# Side-chain replacements in a minibinder against an Anopheles Retrotrans_gag domain

The site mixed leucines and aromatic rings with lysines, arginines and glutamines. A binder had to cover the oily side chains without stranding their polar neighbours away from water. The target was a Retrotrans_gag domain-containing protein from Anopheles, possibly a single domain of it, and the binder was an 89-residue minibinder. Every structure and outcome here was predicted, and none was measured.

Target sequence: MGPELNNAFKFLVTPKQPEEIPYEDLRKTLENHFDRKKNKFVESVKFRNIVQQKGETIAQFVLRLKQGAAYCEYETFLDRMLIEQMLHGMEARDICDEIIAKNPSTFKEAFDIALALEATRNT

Starting binder: SKFIIYIPDGGELNISREGSNILVRLLIEDGKIRVEVYDLSDTENLGVPKYEKIIDSPEKINEVVNLVMELLLKSKDVKEFVKLFIKSQ

The predicted pose of the binder on its target:
Amino acid sequence: MGPELNNAFKFLVTPKQPEEIPYEDLRKTLENHFDRKKNKFVESVKFRNIVQQKGETIAQFVLRLKQGAAYCEYETFLDRMLIEQMLHGMEARDICDEIIAKNPSTFKEAFDIALALEATRNT
Amino acid sequence: SKFIIYIPDGGELNISREGSNILVRLLIEDGKIRVEVYDLSDTENLGVPKYEKIIDSPEKINEVVNLVMELLLKSKDVKEFVKLFIKSQ
């Protein structure tokens, strides 16, 4: 992976501070996306690298998962893929274990459990 | 509270604040800026933006980012953010 591709990958997985916004190159950065024509397998590889970042709530993390899945063409498997990536990437492993124990049938169910448990941890 | 800023694969800029339910997604598509505003408290419709705006002037991207960050500091919720954003346009 060349230096330019490696730098773009760093932006994909690392949250930034306001002073780290690349104002001098921002237009070019946003216009110079890696692949304007989406390849479902490329997007799936990226999706499976989406993990919850420090300071990110479960709702923020899940929004990134939904955005990342948009071009993966998972179709009827979408619910299962979202559940699996949420469990894989979430920071709170005790919440992950509780979701697994409840054995949810849908992503909505898994997500609601995660939200409820996050809320109790923060009170 | 701190800003949470994410630039996935160079194709978009996601800006929110810690503890806030407002998330703004900024991208440039077909030479135009797309501004999408999400309400993180609307978990039933999480992937659907509450507000969208197309700005035909991609050279204004830095100005738009700065405006978004200013309004995120001032706004308590998505409704207030959108109201102020529309007023600024």

Each variant was made from the incumbent, the best design so far, and compared with it. All replacements were in the binder.

## D9→N, R25→H, V65→A

With D9→N, R25→H and V65→A, the design came out far behind in the prediction and had no reliable placement. D9, on the first strand, had formed a salt bridge with target K46, which neutral asparagine cannot reproduce. Helical V65 had rested on target Y23, while R25 on the third strand only grazed target Q67. Losing both charge pairing and nonpolar bulk may have hurt, and the starting design stayed.

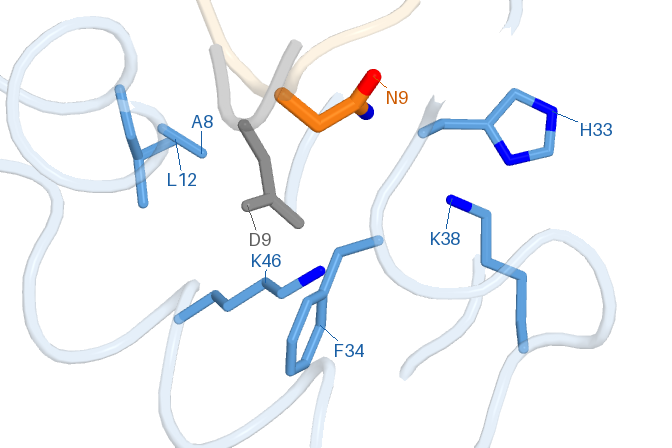
D9→N laid onto the earlier pose near target H33, K38 and K46, with the old side chain gray, the new one orange and target residues blue. Throughout, dashed lines are the polar contacts of just the one model drawn; the discussion ignores those that don't recur across predictions.

## Y6→K, L46→F, P58→K

The modelled interaction became much weaker with Y6→K, L46→F and P58→K. Loop residue L46 had nestled among target A59, V62, L63 and F111, where a rigid ring might not fit. Y6 on the first strand and P58 in a loop had touched target R64 and R27 respectively, so both lysines risked repulsion. No dependable pose emerged to distinguish these explanations.

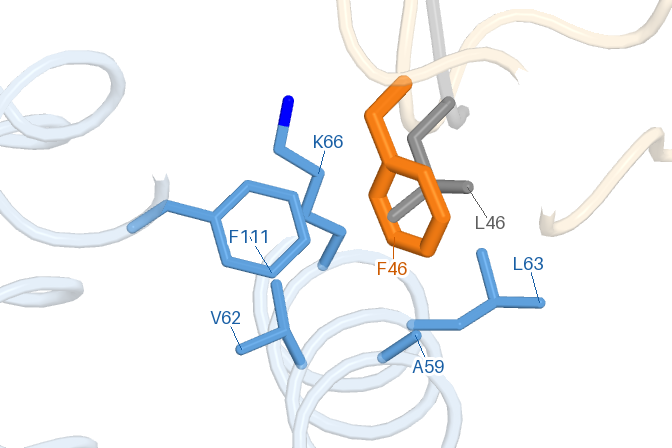
L46→F beside target A59, V62, L63 and F111.

## I4→F, Y6→I, V65→L

I4→F, Y6→I and V65→L came out ahead in the prediction and became the incumbent. On the first strand, I4 had only brushed the target, whereas F4 lay against target G55 and E56. I6 kept tyrosine's contact with target R64 and added F11, Q53 and E56. In the helix, the longer L65 reached target L26 as well as Y23. The pose shifted, costing binder I5 its backbone hydrogen bond to target K16, but broader nonpolar coverage may have compensated.

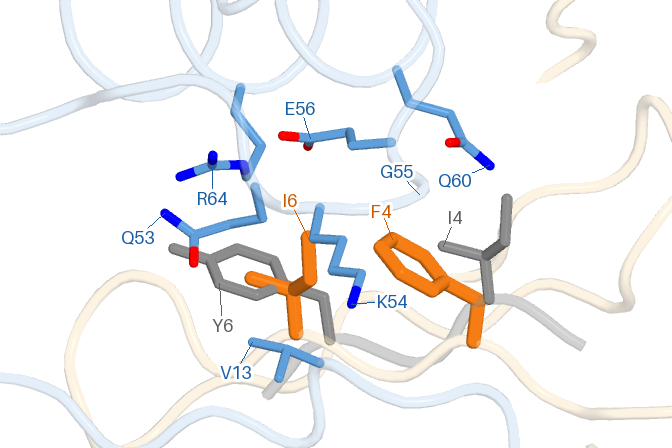
Y6→I and I4→F near target Q53, G55, E56 and R64.

## K2→R, L13→F, L40→E

Combining K2→R, L13→F and L40→E left the design far behind in the prediction, without a credible pose. K2, near the binder's tip, had touched target P15, K16 and Q17, and arginine preserved its charge. The other changes looked more disruptive. L13 on the second strand had fitted against target L26 and L30, where phenylalanine might crowd, and glutamate put a charge where loop residue L40 had covered target Q60.

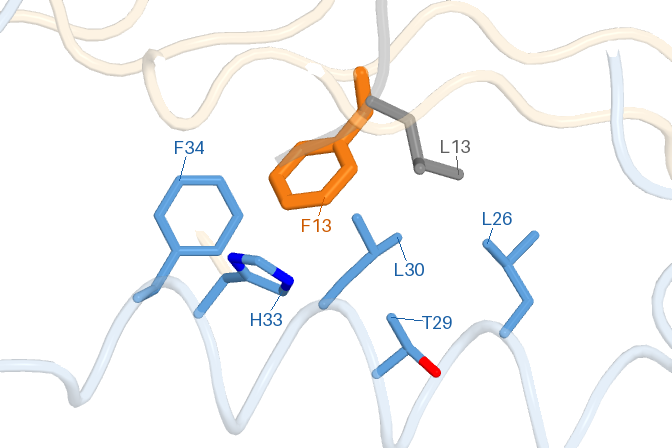
L13→F beside target L26, T29, L30 and F34.

## R25→E, D30→E, Y38→L

After R25→E, D30→E and Y38→L, the modelled interaction weakened sharply and the placement became uncertain. R25 had leaned on target Q67, and Y38 on the fourth strand had covered target L63. Loop residue D30 had made a backbone hydrogen bond to target D35 despite their like charges. Glutamate retained that mismatch, while the charge reversal at 25 and the lost ring at 38 could also have contributed.

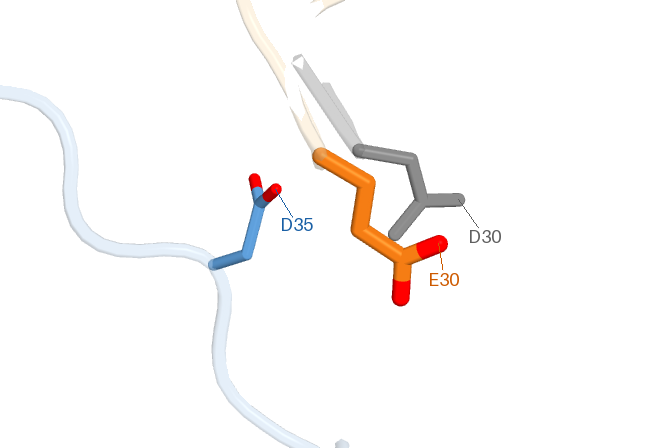
D30→E laid onto the earlier pose beside target D35.

## F3→P, I7→M, L13→V

The variant carrying F3→P, I7→M and L13→V fell behind in the prediction. Loop residue F3 had bonded backbone to backbone with target K16 and touched P18 and I21. Proline, which has no backbone NH to donate, merely skimmed target T14. On the first strand, M7 met target E56 and R64, where I7 had met K10 and T29. V13 still reached target L26 and L30, so the lost contacts at position 3 seemed a likelier cause.

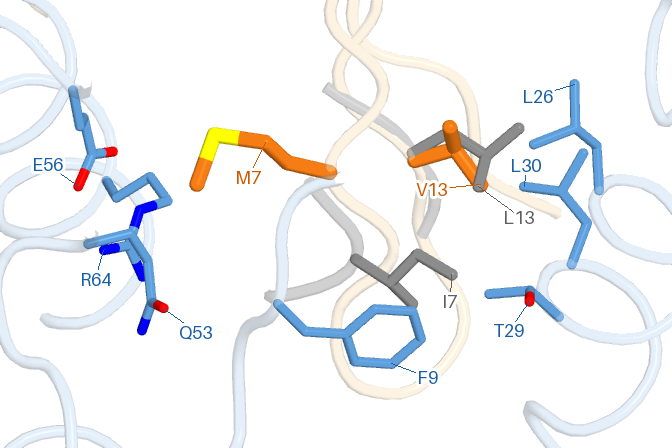
I7→M and L13→V near target L26, L30, E56 and R64, with the old binder laid onto the new pose.

## I6→R, N14→L, L65→D

I6→R, N14→L and L65→D made the modelled interaction far weaker, and no convincing complex formed. Arginine replaced an isoleucine that had sat by target F11 and the positively charged R64. Leucine could not make the side-chain hydrogen bond from N14, on the second strand, to target Q67. Aspartate put a charge against target Y23 and L26, where shedding its water would probably be costly.

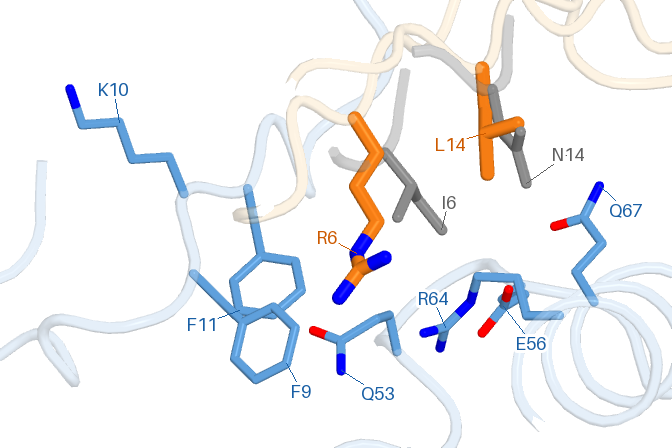
I6→R and N14→L laid onto the earlier pose near target F11, R64 and Q67.

## P8→L, R25→E, G47→V

The prediction put P8→L, R25→E and G47→V far behind, with the binder's position unresolved. P8 on the first strand had touched target R64, and R25 had touched target Q67. Loop residue G47 had only fleeting contact with target L63 and K66, but glycine permits backbone angles that valine resists. R25→E had now featured in two large setbacks, though never alone.

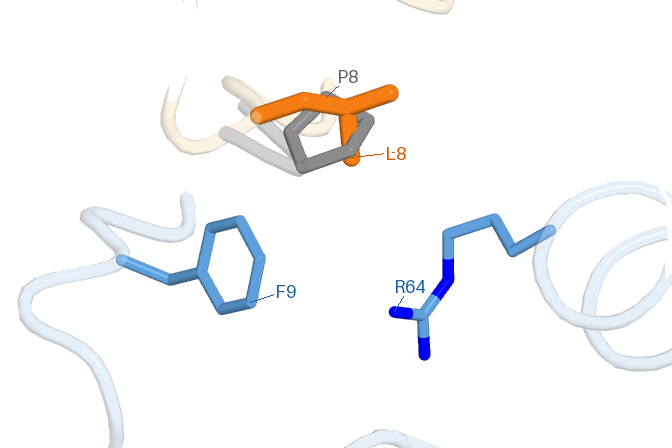
P8→L beside target F9 and R64.

## F3→E, P8→S, I28→F

With F3→E, P8→S and I28→F, the modelled interaction grew much stronger, and this variant took over as incumbent. The pose shifted, and the binder's first strand paired with the target's backbone: S8 with target F11, I6 with target V13 and F4 with target P15. Serine supplied a backbone NH that proline lacked, which may have helped, although leucine had offered one too.

E3 lay against target T14 and K16, giving up phenylalanine's contacts with P18 and I21. On the third strand, F28 kept isoleucine's contacts with target L30 and E31 and extended to F34, a natural partner for an aromatic ring. The gain could not be assigned to one replacement.

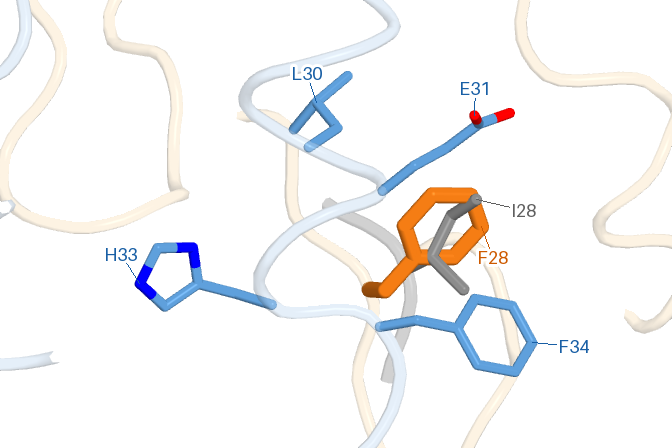
I28→F beside target L30, E31, H33 and F34.

## L23→N, N66→H

L23→N with N66→H moved ahead in the prediction, and both were carried forward. N23 on the third strand touched target L63, as leucine had. In the helix, H66 stayed against target Y23 but lost asparagine's hydrogen bond to it. These contacts did not explain the gain. Elsewhere, binder G10 added a backbone hydrogen bond to target F9, extending the pairing, and binder N14 reached target R64.

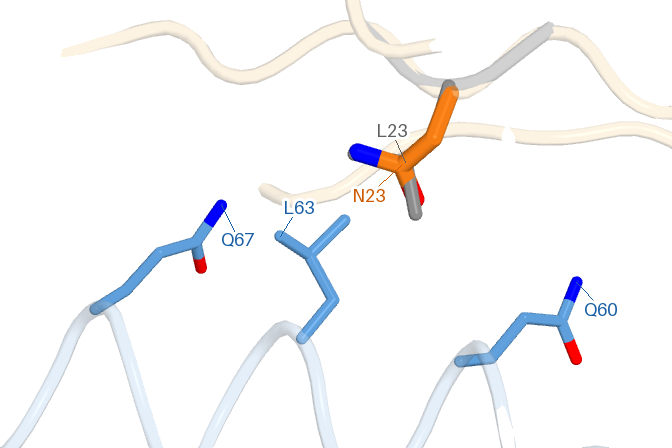
L23→N beside target Q60, L63 and Q67.

## E3→K, G11→M

E3→K and G11→M greatly weakened the modelled interaction. K3 still touched target T14 and K16, but now set a positive charge beside a lysine. G11, in the loop after the first strand, had scarcely met the target, whereas M11 reached target H33, R36 and K46. Those added contacts brought no net benefit, perhaps because methionine suited the polar surroundings poorly or the turn needed glycine's flexibility.

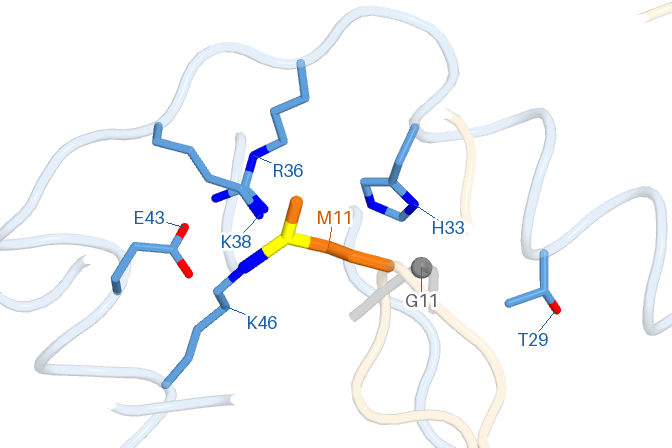
G11→M near target H33, R36 and K46.

## E29→K, L40→R

The pair E29→K and L40→R landed far behind in the prediction, lacking a trustworthy pose. E29 on the third strand had hydrogen-bonded to target Y71, and lysine cannot accept such a bond. L40 had covered target Q60. Both charges tried at position 40 had now accompanied large losses, suggesting a preference for a neutral side chain without establishing it.

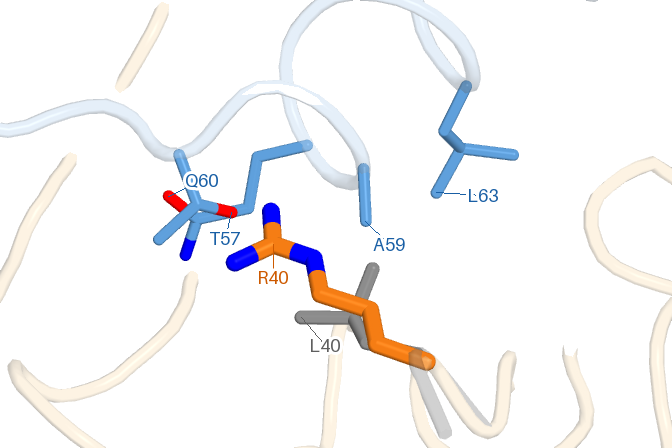
L40→R laid onto the earlier pose near target A59, Q60 and L63.

## S8→H, L13→K, N23→L

A much weaker modelled interaction followed S8→H, L13→K and N23→L, with no settled arrangement. S8 had hydrogen-bonded to the backbones of target F9 and F11, in a space that might not admit histidine. Lysine brought charge to the contact between L13 and target L26 and L30. Leucine at 23, beside target L63, had been tolerated in earlier incumbents and was the least likely culprit.

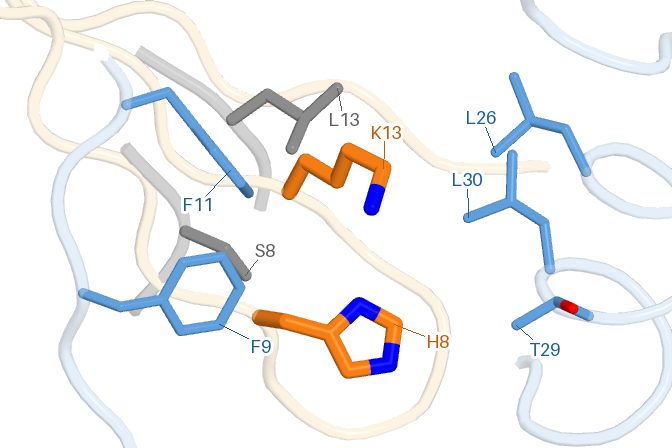
S8→H and L13→K near target F9, F11, L26 and L30.

## R25→Q, L73→N

R25→Q and L73→N finished about level in the prediction, so the incumbent stayed. Q25 still touched target Q67, and helical N73 still touched target P18. Binder F4 gained contacts with target K16, Q17 and P18, while binder S8 lost its backbone bond to target F11. Neither the charge at 25 nor the leucine at 73 appeared essential.

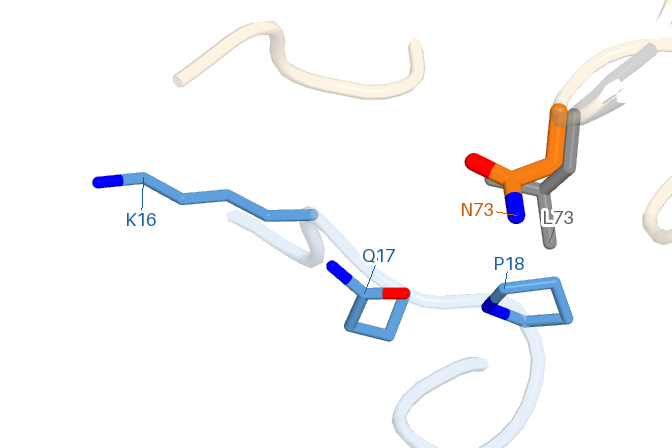
L73→N beside target K16, Q17 and P18.

## I6→K, F28→I

With I6→K and F28→I, the design dropped far behind in the prediction. I6 had paired with the backbone of target V13 and nestled against V13, P15 and L26, but K6 held no consistent contact. I28 touched only target L30, losing E31 and F34. The pose shifted and binder F4 lost its backbone bond to target P15. Charge on a nonpolar patch and reduced coverage could both have mattered.

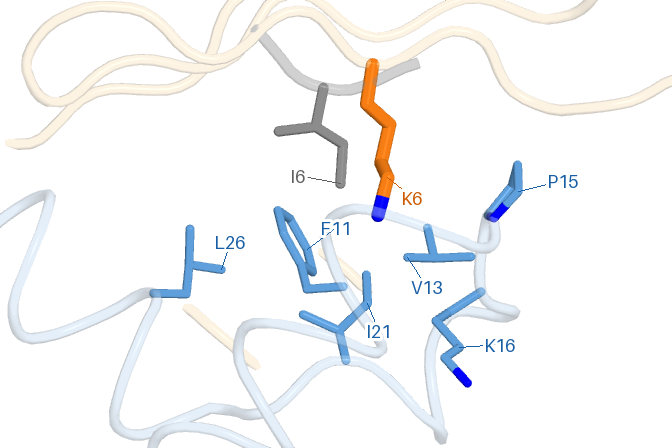
I6→K near target V13, P15, I21 and L26.

## E3→D, G10→L

The modelled interaction was essentially unchanged by E3→D and G10→L, and neither was kept. D3 formed a salt bridge with target K16 but left T14. In the loop, L10 kept glycine's backbone bond to target F9, lost the one to H33 and touched K46. Binder E12 also gained a salt bridge to target K46, yet the extra charge pairing gave no net advantage.

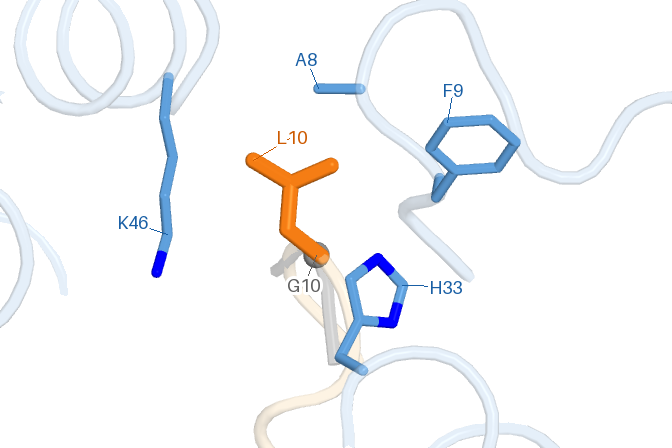
G10→L near target A8, F9, H33 and K46.

## What the predictions favor at this site

The best design was the incumbent established by L23→N and N66→H, which also carried F3→E, I4→F, Y6→I, P8→S, I28→F and V65→L. It came out far ahead of the start in the prediction, with a confidently modelled interface.

Final binder: SKEFIIISDGGELNISREGSNINVRLLFEDGKIRVEVYDLSDTENLGVPKYEKIIDSPEKINEVLHLVMELLLKSKDVKEFVKLFIKSQ

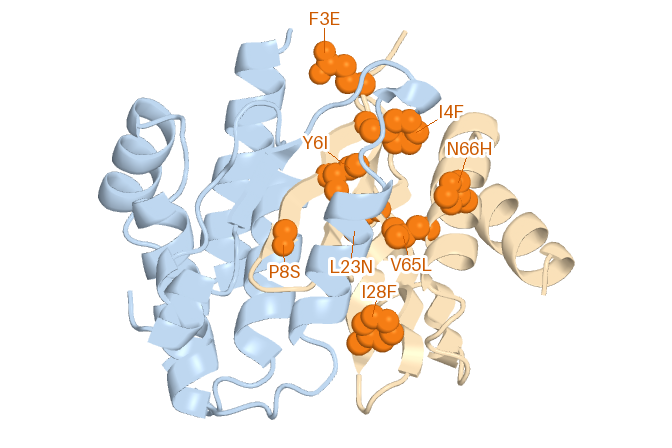
The final complex, with the target pale blue, the binder pale orange and side chains that differ from the start as orange spheres.

The predictions favored a binder edge that paired its backbone with target F9, F11, V13 and P15, through binder positions 10, 8, 6 and 4, with a small serine at 8. Beside it, they favored nonpolar side chains: F4 on target I21, I6, L13 and L65 around target L26, and aromatic F28 on target L30 and F34. Binder Y38 and L46 covered target L63 on another helix.

Polar partners completed the modelled interface: binder D9 with target R64, N14 with target Q67 and E29 with target Y71. An acidic residue suited position 3 near target K16, while positions 25 and 73 tolerated neutral amides.

Because replacements came in groups, the cautions remained inferences. The predictions argued against charge at binder positions 6, 13, 40 and 65, lysine at 3 or 29, glutamate at 25, and extra bulk at 8, 11, 13, 46 or 47.